Nanobody designs against adenine phosphoribosyltransferase from Thermoplasmata

Target sequence: MPSDYPLLTASFLSSPVVDRNGYPYFVNPVSDGIPRMDAALLDEVADGIVSLCDLDCDVVLAPEAMGIPLAVCITLRTGVPYAVIRKRSYGLPGEIALDQRTGYSKSPMYINGVSPGTRVAIVDDVVSTGGTLRAVVGALREAGAVVTEVVAVYSKRKDVSDLSAELGIPVRYLLAVSSSGGRPALL

Starting nanobody, numbered sequentially along the chain: QVQLVESGGGLVQAGGSLRLSCAASGRGERRNLKGWFRQAPGKEREFVAVVNLDTGSTDYAHSVKGRFTISRDNAKNTVYLQMNSLKPEDTAVYYCAVAVRRGSRYEGEYWGQGTQVTVSS

Predicted complex (target, then binder):
Amino acid sequence: MPSDYPLLTASFLSSPVVDRNGYPYFVNPVSDGIPRMDAALLDEVADGIVSLCDLDCDVVLAPEAMGIPLAVCITLRTGVPYAVIRKRSYGLPGEIALDQRTGYSKSPMYINGVSPGTRVAIVDDVVSTGGTLRAVVGALREAGAVVTEVVAVYSKRKDVSDLSAELGIPVRYLLAVSSSGGRPALL
Amino acid sequence: QVQLVESGGGLVQAGGSLRLSCAASGRGERRNLKGWFRQAPGKEREFVAVVNLDTGSTDYAHSVKGRFTISRDNAKNTVYLQMNSLKPEDTAVYYCAVAVRRGSRYEGEYWGQGTQVTVSS
């Protein structure tokens, strides 16, 4: 039901869906920055995240590119600093390099600013099968960090309880969505 | 569950001073914005002061600027509100809270039970 996030719901339902190598892909301000992100929508999303989450953590960690606007808004609201999962290595001491395997591509990812005992909340624009999330959580735990929760704006699955149980952390989202039928639909 | 425990309230004459303390533990302990709100009888809860526990940066409601000072002791996980030059209009229940910044204003979460401050004329 769209009653909790009317601007987000309207934005999603108006999204074009394009073919990406045979895959129906929705294009949206939250997931792509397209056509543009307006202040009211961003405020609604950020307020939703802060309301839904504990954010009892040392750092908010967000993948580039579209996790970044979310992390900025969270930091401005809560004072909790953010860090970015980057697509390139900086070679800094303690850098975490991820071995990401997804159903769509293998992409390099690098995390800095996390030490043993650091409490991390993960923020992203979309959660789907959870492959990237498993890789990120696994690498953070190997480095001795504590992952406190995960939140996404969109989930491509209505029920994420299996993923949450597998990871042993809350996995939360604002809106469950699909584009598999070639047009946006709420789940 | 978050535990916010206020202390230091009481009765004081106008022009007097009072110091409130808030000890925090549990959920929300690592949240960096902590502050004070107050509710006078028949009025809505209003923002008083906030401190960023990481940077030490502070902000105040216009009605208390220059009279109230918020401070922190991170080793004790405690926030203080020093209230000087008290006025009858400062009479309220004072609440400690985790603060959320929304533009130029603050909202509270994880409220304490509150401590009464009464300023007599």
């Amino acid at each position: 039901m769209p009653s909790d996030y009317p601007l987000l719901t309207a934005s999603f339902l108006s999204s074009p869906v394009v073919d990406r190598n045979g895959y129906p892909y929705f294009v949206n301000p939250v997931s792509d920055g397209i056509p543009r992100m307006d202040a009211a929508l961003l405020d609604e999303v950020a307020d939703g995240i802060v309301s839904l989450c504990d954010l009892d953590c040392d750092v908010v960690l967000a993948p580039e590119a579209m996790g970044i606007p979310l992390a900025v808004c969270i930091t401005l609201r809560t004072g909790v600093p953010y860090a970015v999962i980057r697509k390139r290595s900086y070679g800094l001491p303690g850098e975490i390099a991820l071995d990401q395997r997804t159903g769509y591509s293998k992409s390099p990812m690098y995390i800095n600013g996390v030490s043993p005992g650091t409490r991390v909340a993960i923020v992203d624009d979309v959660v789907s099968t959870g492959g990237t999330l498993r890789a990120v959580v696994g690498a953070l735990r190997e480095a001795g960090a504590v992952v406190t929760e995960v939140v996404a704006v969109y989930s491509k699955r209505k029920d994420v309880s299996d993923l949450s149980a597998e990871l042993g952390i809350p996995v939360r989202y604002l809106l469950a969505v699909s584009s598999s039928g070639g047009r946006p639909a709420l789940l | 569950q978050v535990q916010l425990v206020e202390s230091g309230g009481g009765l004081v004459q106008a022009g007097g001073s009072l110091r409130l303390s808030c000890a925090a533990s549990g959920r929300g302990e690592r949240r960096n914005l902590k502050g004070w709100f107050r509710q006078a009888p028949g009025k809505e809860r209003e923002f008083v002061a906030v401190v960023n526990l990481d940077t030490g940066s502070t902000d105040y409601a216009h009605s208390v600027k220059g009279r109230f000072t918020i401070s922190r002791d991170n080793a004790k996980n405690t926030v203080y509100l020093q209230m000087n030059s008290l006025k009858p209009e400062d009479t309220a229940v004072y609440y400690c809270a985790v603060a959320v910044r929304r533009g130029s204003r603050y909202e509270g979460e994880y409220w304490g039970q509150g401590t009464q401050v009464t300023v007599s004329s």

Every structure and binding outcome here is a computational prediction, and none has been measured.

1. The first design mutates the starting binder: E to V at position 29 and N to P at position 32 in CDR1, and G to A at position 108 in CDR3. E29 grazes target D56, N32 hydrogen-bonds to the backbone of target G79, and G108 has no lasting contact. The design ranks far higher and becomes the reference, the best so far and the base for further mutations. P32 rests against target G79 and V80, while V29 and A108 add no contacts. Proline may stiffen the loop usefully, but its contribution is not isolated.

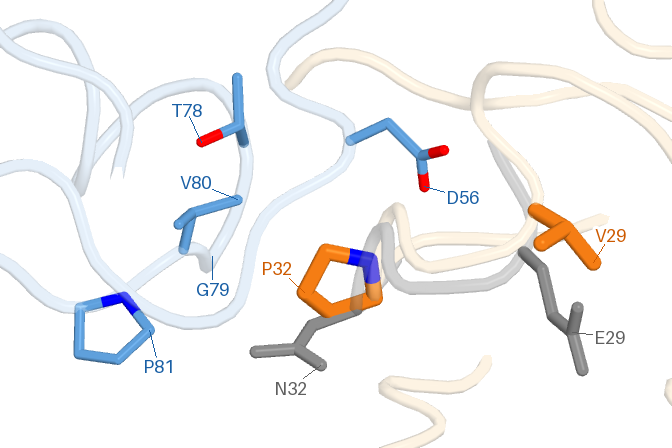
Binder N to P at position 32 and E to V at position 29 near target D56, G79 and V80, with old side chains gray, new ones orange and target residues blue. Here and below, any dashes link polar atoms that lie close in one sampled model; the text counts only contacts that most of the models share.

2. The mutation is R to H at position 30 in CDR1. R30 forms a salt bridge with target D58, bonds through its backbone to target D56, and lies against target C57 and the like-charged R119. The predicted effect is strongly negative, and the reference stays. The variant cannot be placed reliably on the target. Histidine, shorter and mostly neutral, probably cannot supply arginine's reach or charge.

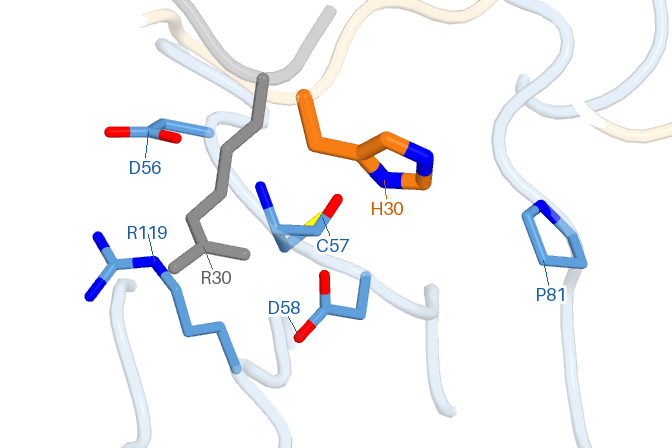
Binder R to H at position 30, with target D56, C57, D58 and R119.

3. This design changes V to R at position 29, where valine only brushes target D56. It ranks far lower than the reference. No dependable pose emerges, so contacts cannot explain the loss, but nearby acidic target residues are evidently no guarantee that a positive charge helps.

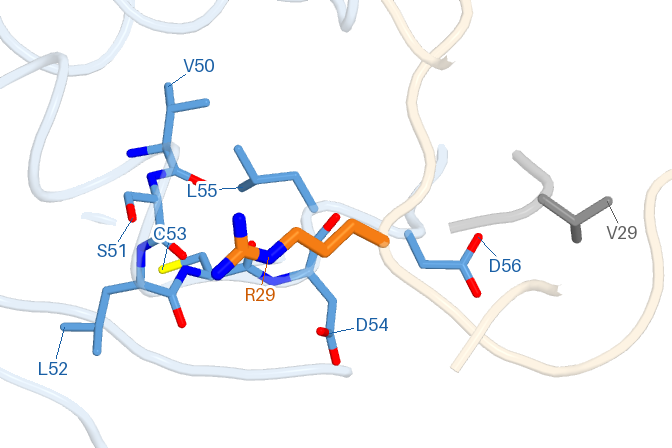
Binder V to R at position 29, overlaid on the reference pose beside target D54, L55 and D56.

4. In CDR3, the mutation is E to Q at position 109, where glutamate makes glancing contact with target V50. The design ranks higher and is the new reference. Q109 hydrogen-bonds to the backbone of V50. The likely reason is that an amide can donate a hydrogen to a backbone carbonyl, which a charged carboxylate cannot.

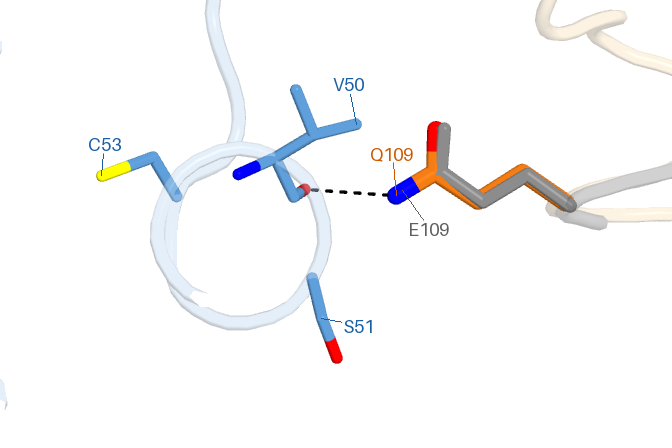
Binder E to Q at position 109, with target V50, S51 and C53.

5. The mutation R to F at position 30 puts an aromatic ring in place of the arginine that contacts target D56, D58 and R119. The predicted effect is large and negative. The binder's placement becomes uncertain, suggesting that hydrophobic bulk is a poor substitute for a flexible, charged chain on this polar patch.

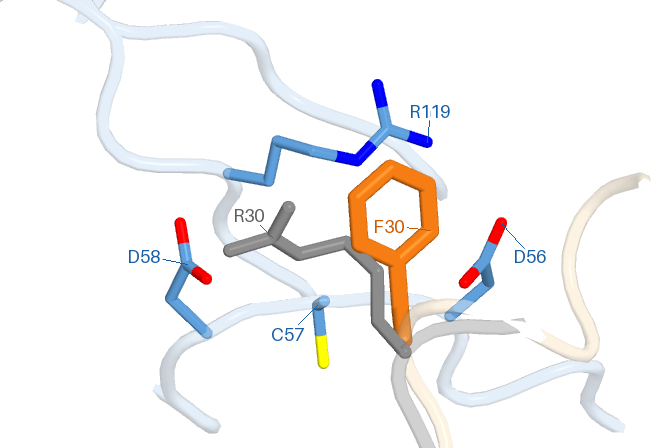
Binder R to F at position 30, overlaid on the reference pose beside target D56, D58 and R119.

6. This design changes P to T at position 32, where proline sits against target G79 and V80. It ranks far below the reference. T32 hydrogen-bonds to the backbone of target T78 and G79 but leaves V80, and binder R27 and R30 lose their packing against target D54 and R119, respectively. Proline's shape and rigidity probably matter more than added hydrogen bonds.

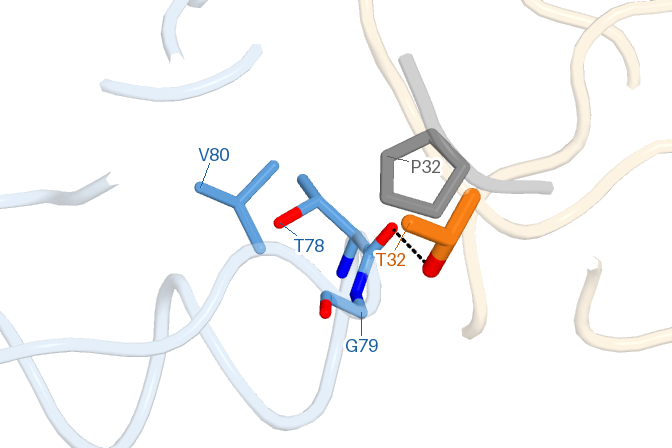
Binder P to T at position 32, with target T78, G79 and V80.

7. The mutation is R to T at position 30, replacing the partner of target D56, D58 and R119 with a small polar residue. This design ranks much lower. T30 holds no stable contact, and binder R27 no longer packs against target D54. Threonine seems too short for the site, and the loss of even the backbone bond suggests that the loop shifts.

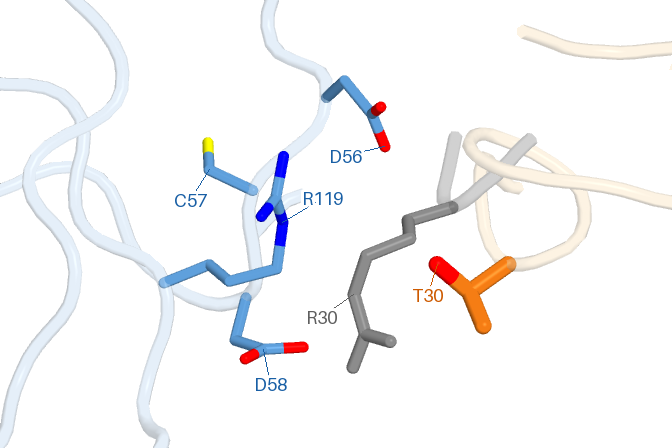
Binder R to T at position 30, with target D56, D58 and R119.

8. Three CDR1 mutations come together: G to Y at position 26, P to F at position 32 and L to Q at position 33. G26 skims target D56, P32 meets target G79 and V80, and L33 leans on target T78. The predicted effect is strongly negative. No reliable pose is found. Losing proline may contribute, as design 6 suggests, but the mutations cannot be separated.

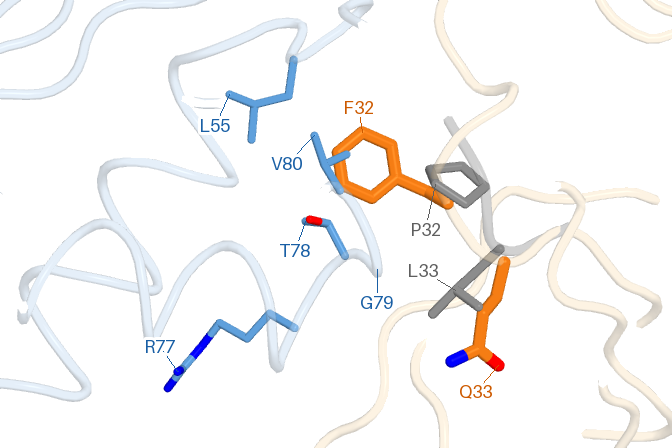
Binder P to F at position 32 and L to Q at position 33, overlaid on the reference pose near target T78, G79 and V80.

9. This design combines V to D at position 29, P to A at position 32 and K to R at position 34. In the current reference, the V29 backbone bonds to target D56, P32 covers target G79 and V80, and K34 has no regular partner. The variant ranks far lower. Its pose is unresolved. Repulsion between binder D29 and target D56 is one possible cause, and a looser loop without proline is another.

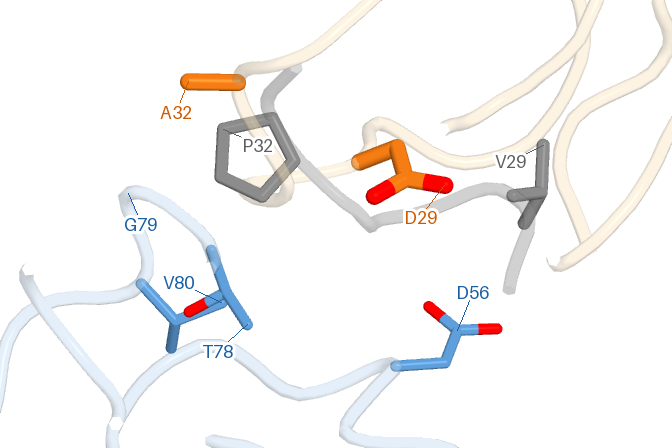
Binder P to A at position 32 and V to D at position 29, with target D56, G79 and V80.

10. The mutations are G to L at position 26, L to V at position 33 and, in CDR3, V to L at position 100. G26 grazes target D56, L33 contacts target T78, and V100 rests on target R77. Together they have a large negative predicted effect. L100 spreads across target V50, R77 and T78, while L26 stays peripheral and V33 only brushes target T78 and G79. Poorer packing at position 33 may outweigh the gain at 100, though neither is tested alone.

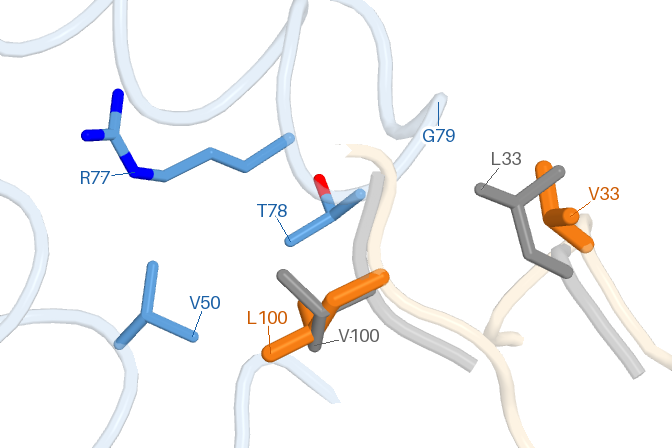
Binder V to L at position 100 and L to V at position 33, with target V50, R77, T78 and G79.

11. This design changes L to F at position 33, D to N at position 54 in the binder's CDR2, and A to V at position 99 in CDR3. L33 lies against target T78, binder D54 has no lasting contact, and A99 skims target R77. The predicted effect is positive, and all three mutations pass into the reference. F33 covers target R77, T78 and G79, N54 brushes target G79 and P81, and V99 remains marginal. Binder R101 also gains a hydrogen bond to the backbone of target L76. The broad ring plausibly fits this helix end better, although the credit belongs to the set.

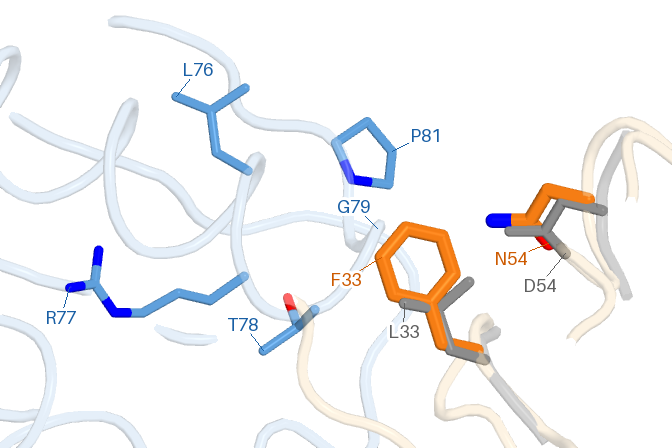
Binder L to F at position 33 and D to N at position 54, with target R77, T78, G79 and P81.

12. The mutations are R to N at position 30, R to A at position 102 and Q to N at position 109. R30 now contacts target D56, C57 and R119, without the D58 salt bridge. In CDR3, R102 pairs with target D43 and D47, and Q109 bonds to target V50. The design ranks far lower. N30 hydrogen-bonds to D56 but misses C57 and R119, A102 disengages, and N109 loses its bond. Each side chain is shorter, so lost reach is a likely shared cause.

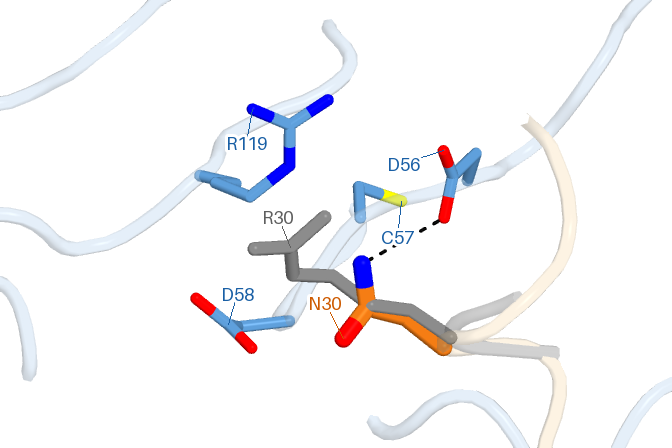
Binder R to N at position 30, with target D56, C57, D58 and R119.

13. This design combines G to T at position 28, R to L at position 101 and R to G at position 102. The G28 backbone bonds to target D56, R101 bonds to the backbone of target L76 and R77, and R102 bridges to target D43 and D47. It ranks lower than the reference. Of those contacts, only the backbone bond from L101 to R77 survives, and binder V29 also loses its bond to D56. Losses in either loop could account for the decline.

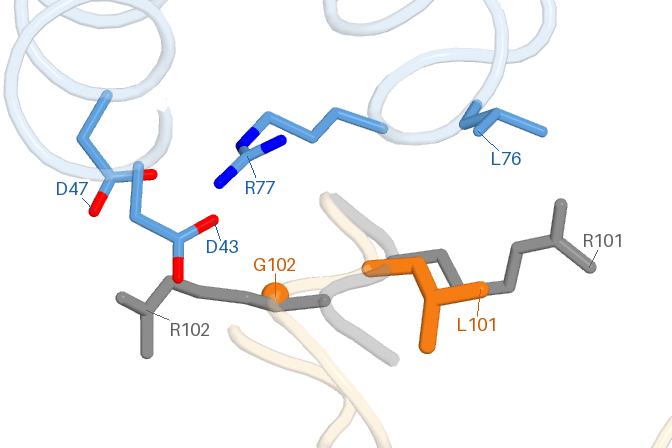
Binder R to L at position 101 and R to G at position 102, with target D43, D47, L76 and R77.

14. The mutations are V to F at position 29, F to L at position 33 and V to N at position 99. V29 bonds through its backbone to target D56, F33 spans target R77 to G79, and V99 lightly touches R77. The predicted effect is strongly negative. There is no trustworthy pose to interpret. Earlier references dock with L33, so the other mutations probably contribute.

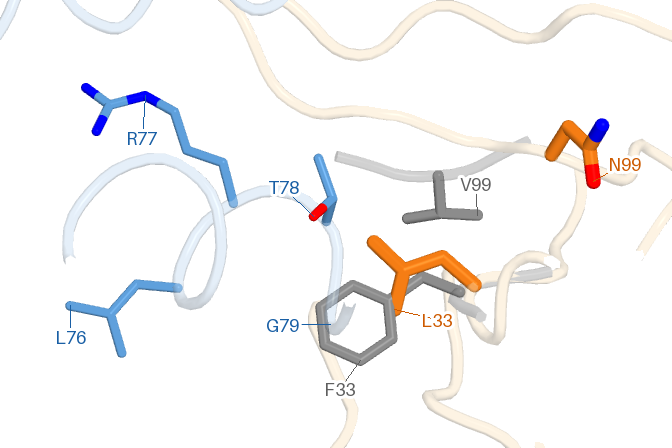
Binder F to L at position 33 and V to N at position 99, with target R77, T78 and G79.

15. The mutation is R to K at position 102, where arginine forms salt bridges with target D43 and D47 close to the like-charged target R77. The ranking is essentially unchanged, and the reference keeps arginine. K102 retains only the bridge to D47. A positive charge reaching D47 may be enough, or relief from R77 may offset the lost contacts.

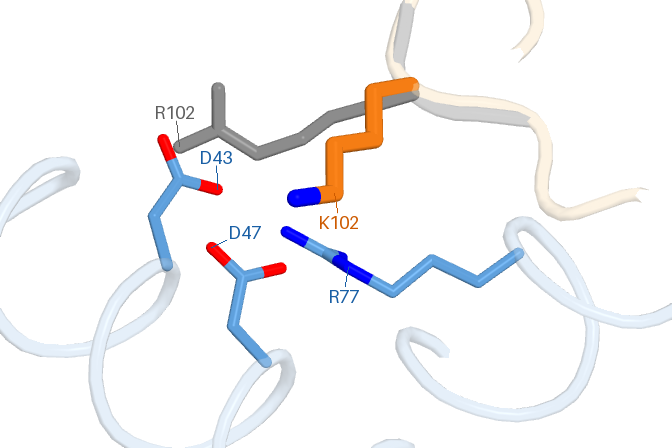
Binder R to K at position 102, with target D43, D47 and R77.

16. This design changes G to K at position 28, whose backbone bonds to target D56. It ranks much lower. K28 merely grazes D56, binder R27 loses its salt bridge and packing with target D54, and binder R101 loses its bond to target L76. Glycine probably permits a loop shape that larger residues disturb, consistent with T28 also losing the D56 bond.

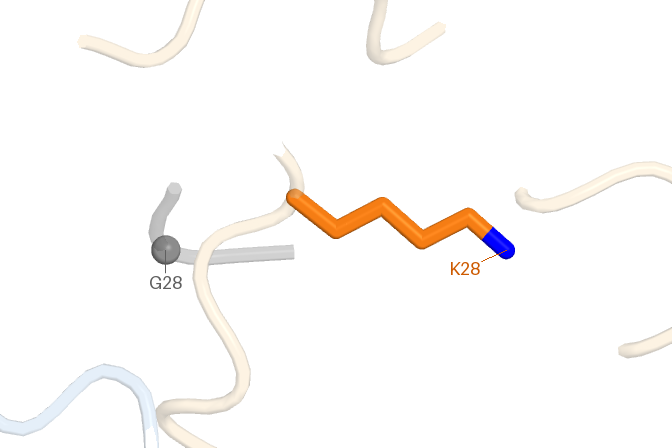
Binder G to K at position 28, with the old binder overlaid on the new pose and no target residue near enough to draw.

17. The mutations are V to G at position 29, F to L at position 33 and Q to S at position 109. V29 bonds to target D56, F33 covers target R77 to G79, and Q109 bonds to target V50. The predicted effect is negative, so the reference stands. G29 and S109 lose those bonds, L33 reaches only target T78, and binder R101 releases target L76. This supports a role for the F33 ring without isolating it.

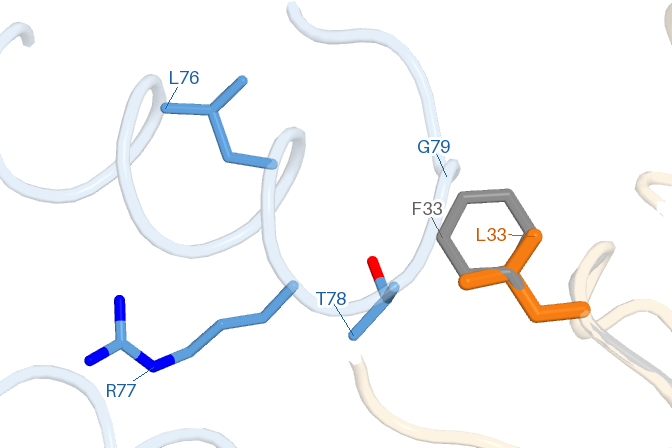
Binder F to L at position 33, with target L76, R77, T78 and G79.

Design 11 is the best overall, ranking far higher than the start, with a confidently predicted interface. It carries the new residues V29, P32, F33, N54, V99, A108 and Q109.

Final sequence: QVQLVESGGGLVQAGGSLRLSCAASGRGVRRPFKGWFRQAPGKEREFVAVVNLNTGSTDYAHSVKGRFTISRDNAKNTVYLQMNSLKPEDTAVYYCAVVVRRGSRYEAQYWGQGTQVTVSS

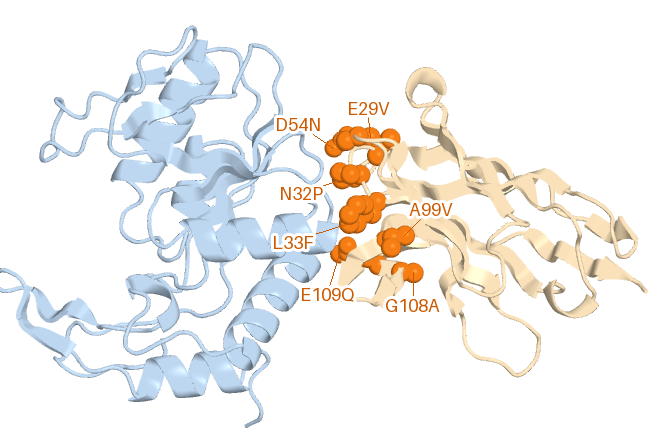
The whole final complex, with the target pale blue, the binder pale orange and side chains that differ from the start as orange spheres.

The predictions favor a binder whose CDR1 follows the target's D54 to D56 loop and continues onto target R77 to V80. Binder R27 pairs with target D54, the backbones of binder positions 28 to 30 bond to target D56, and binder R31 contacts target D54, L55 and T78. Single mutations support glycine at 28, valine over arginine at 29, a long, positive arginine at 30 and rigid proline at 32. An aromatic ring at 33 also appears favored, though only combined mutations test it, and R27 and R31 are never varied.

In CDR3, the predictions favor a positive side chain at 102, either arginine or lysine, facing target D47, and a hydrogen-bond donor of glutamine's length at 109 for the backbone of target V50. Binder V100 and R101 hold the target's helix end around R77.

They disfavor replacing binder R30 or P32, or adding long, positive side chains at 28 or 29 merely because the target is acidic nearby. Extra hydrogen bonds or packing are not expected to help when they cost CDR1 its fit.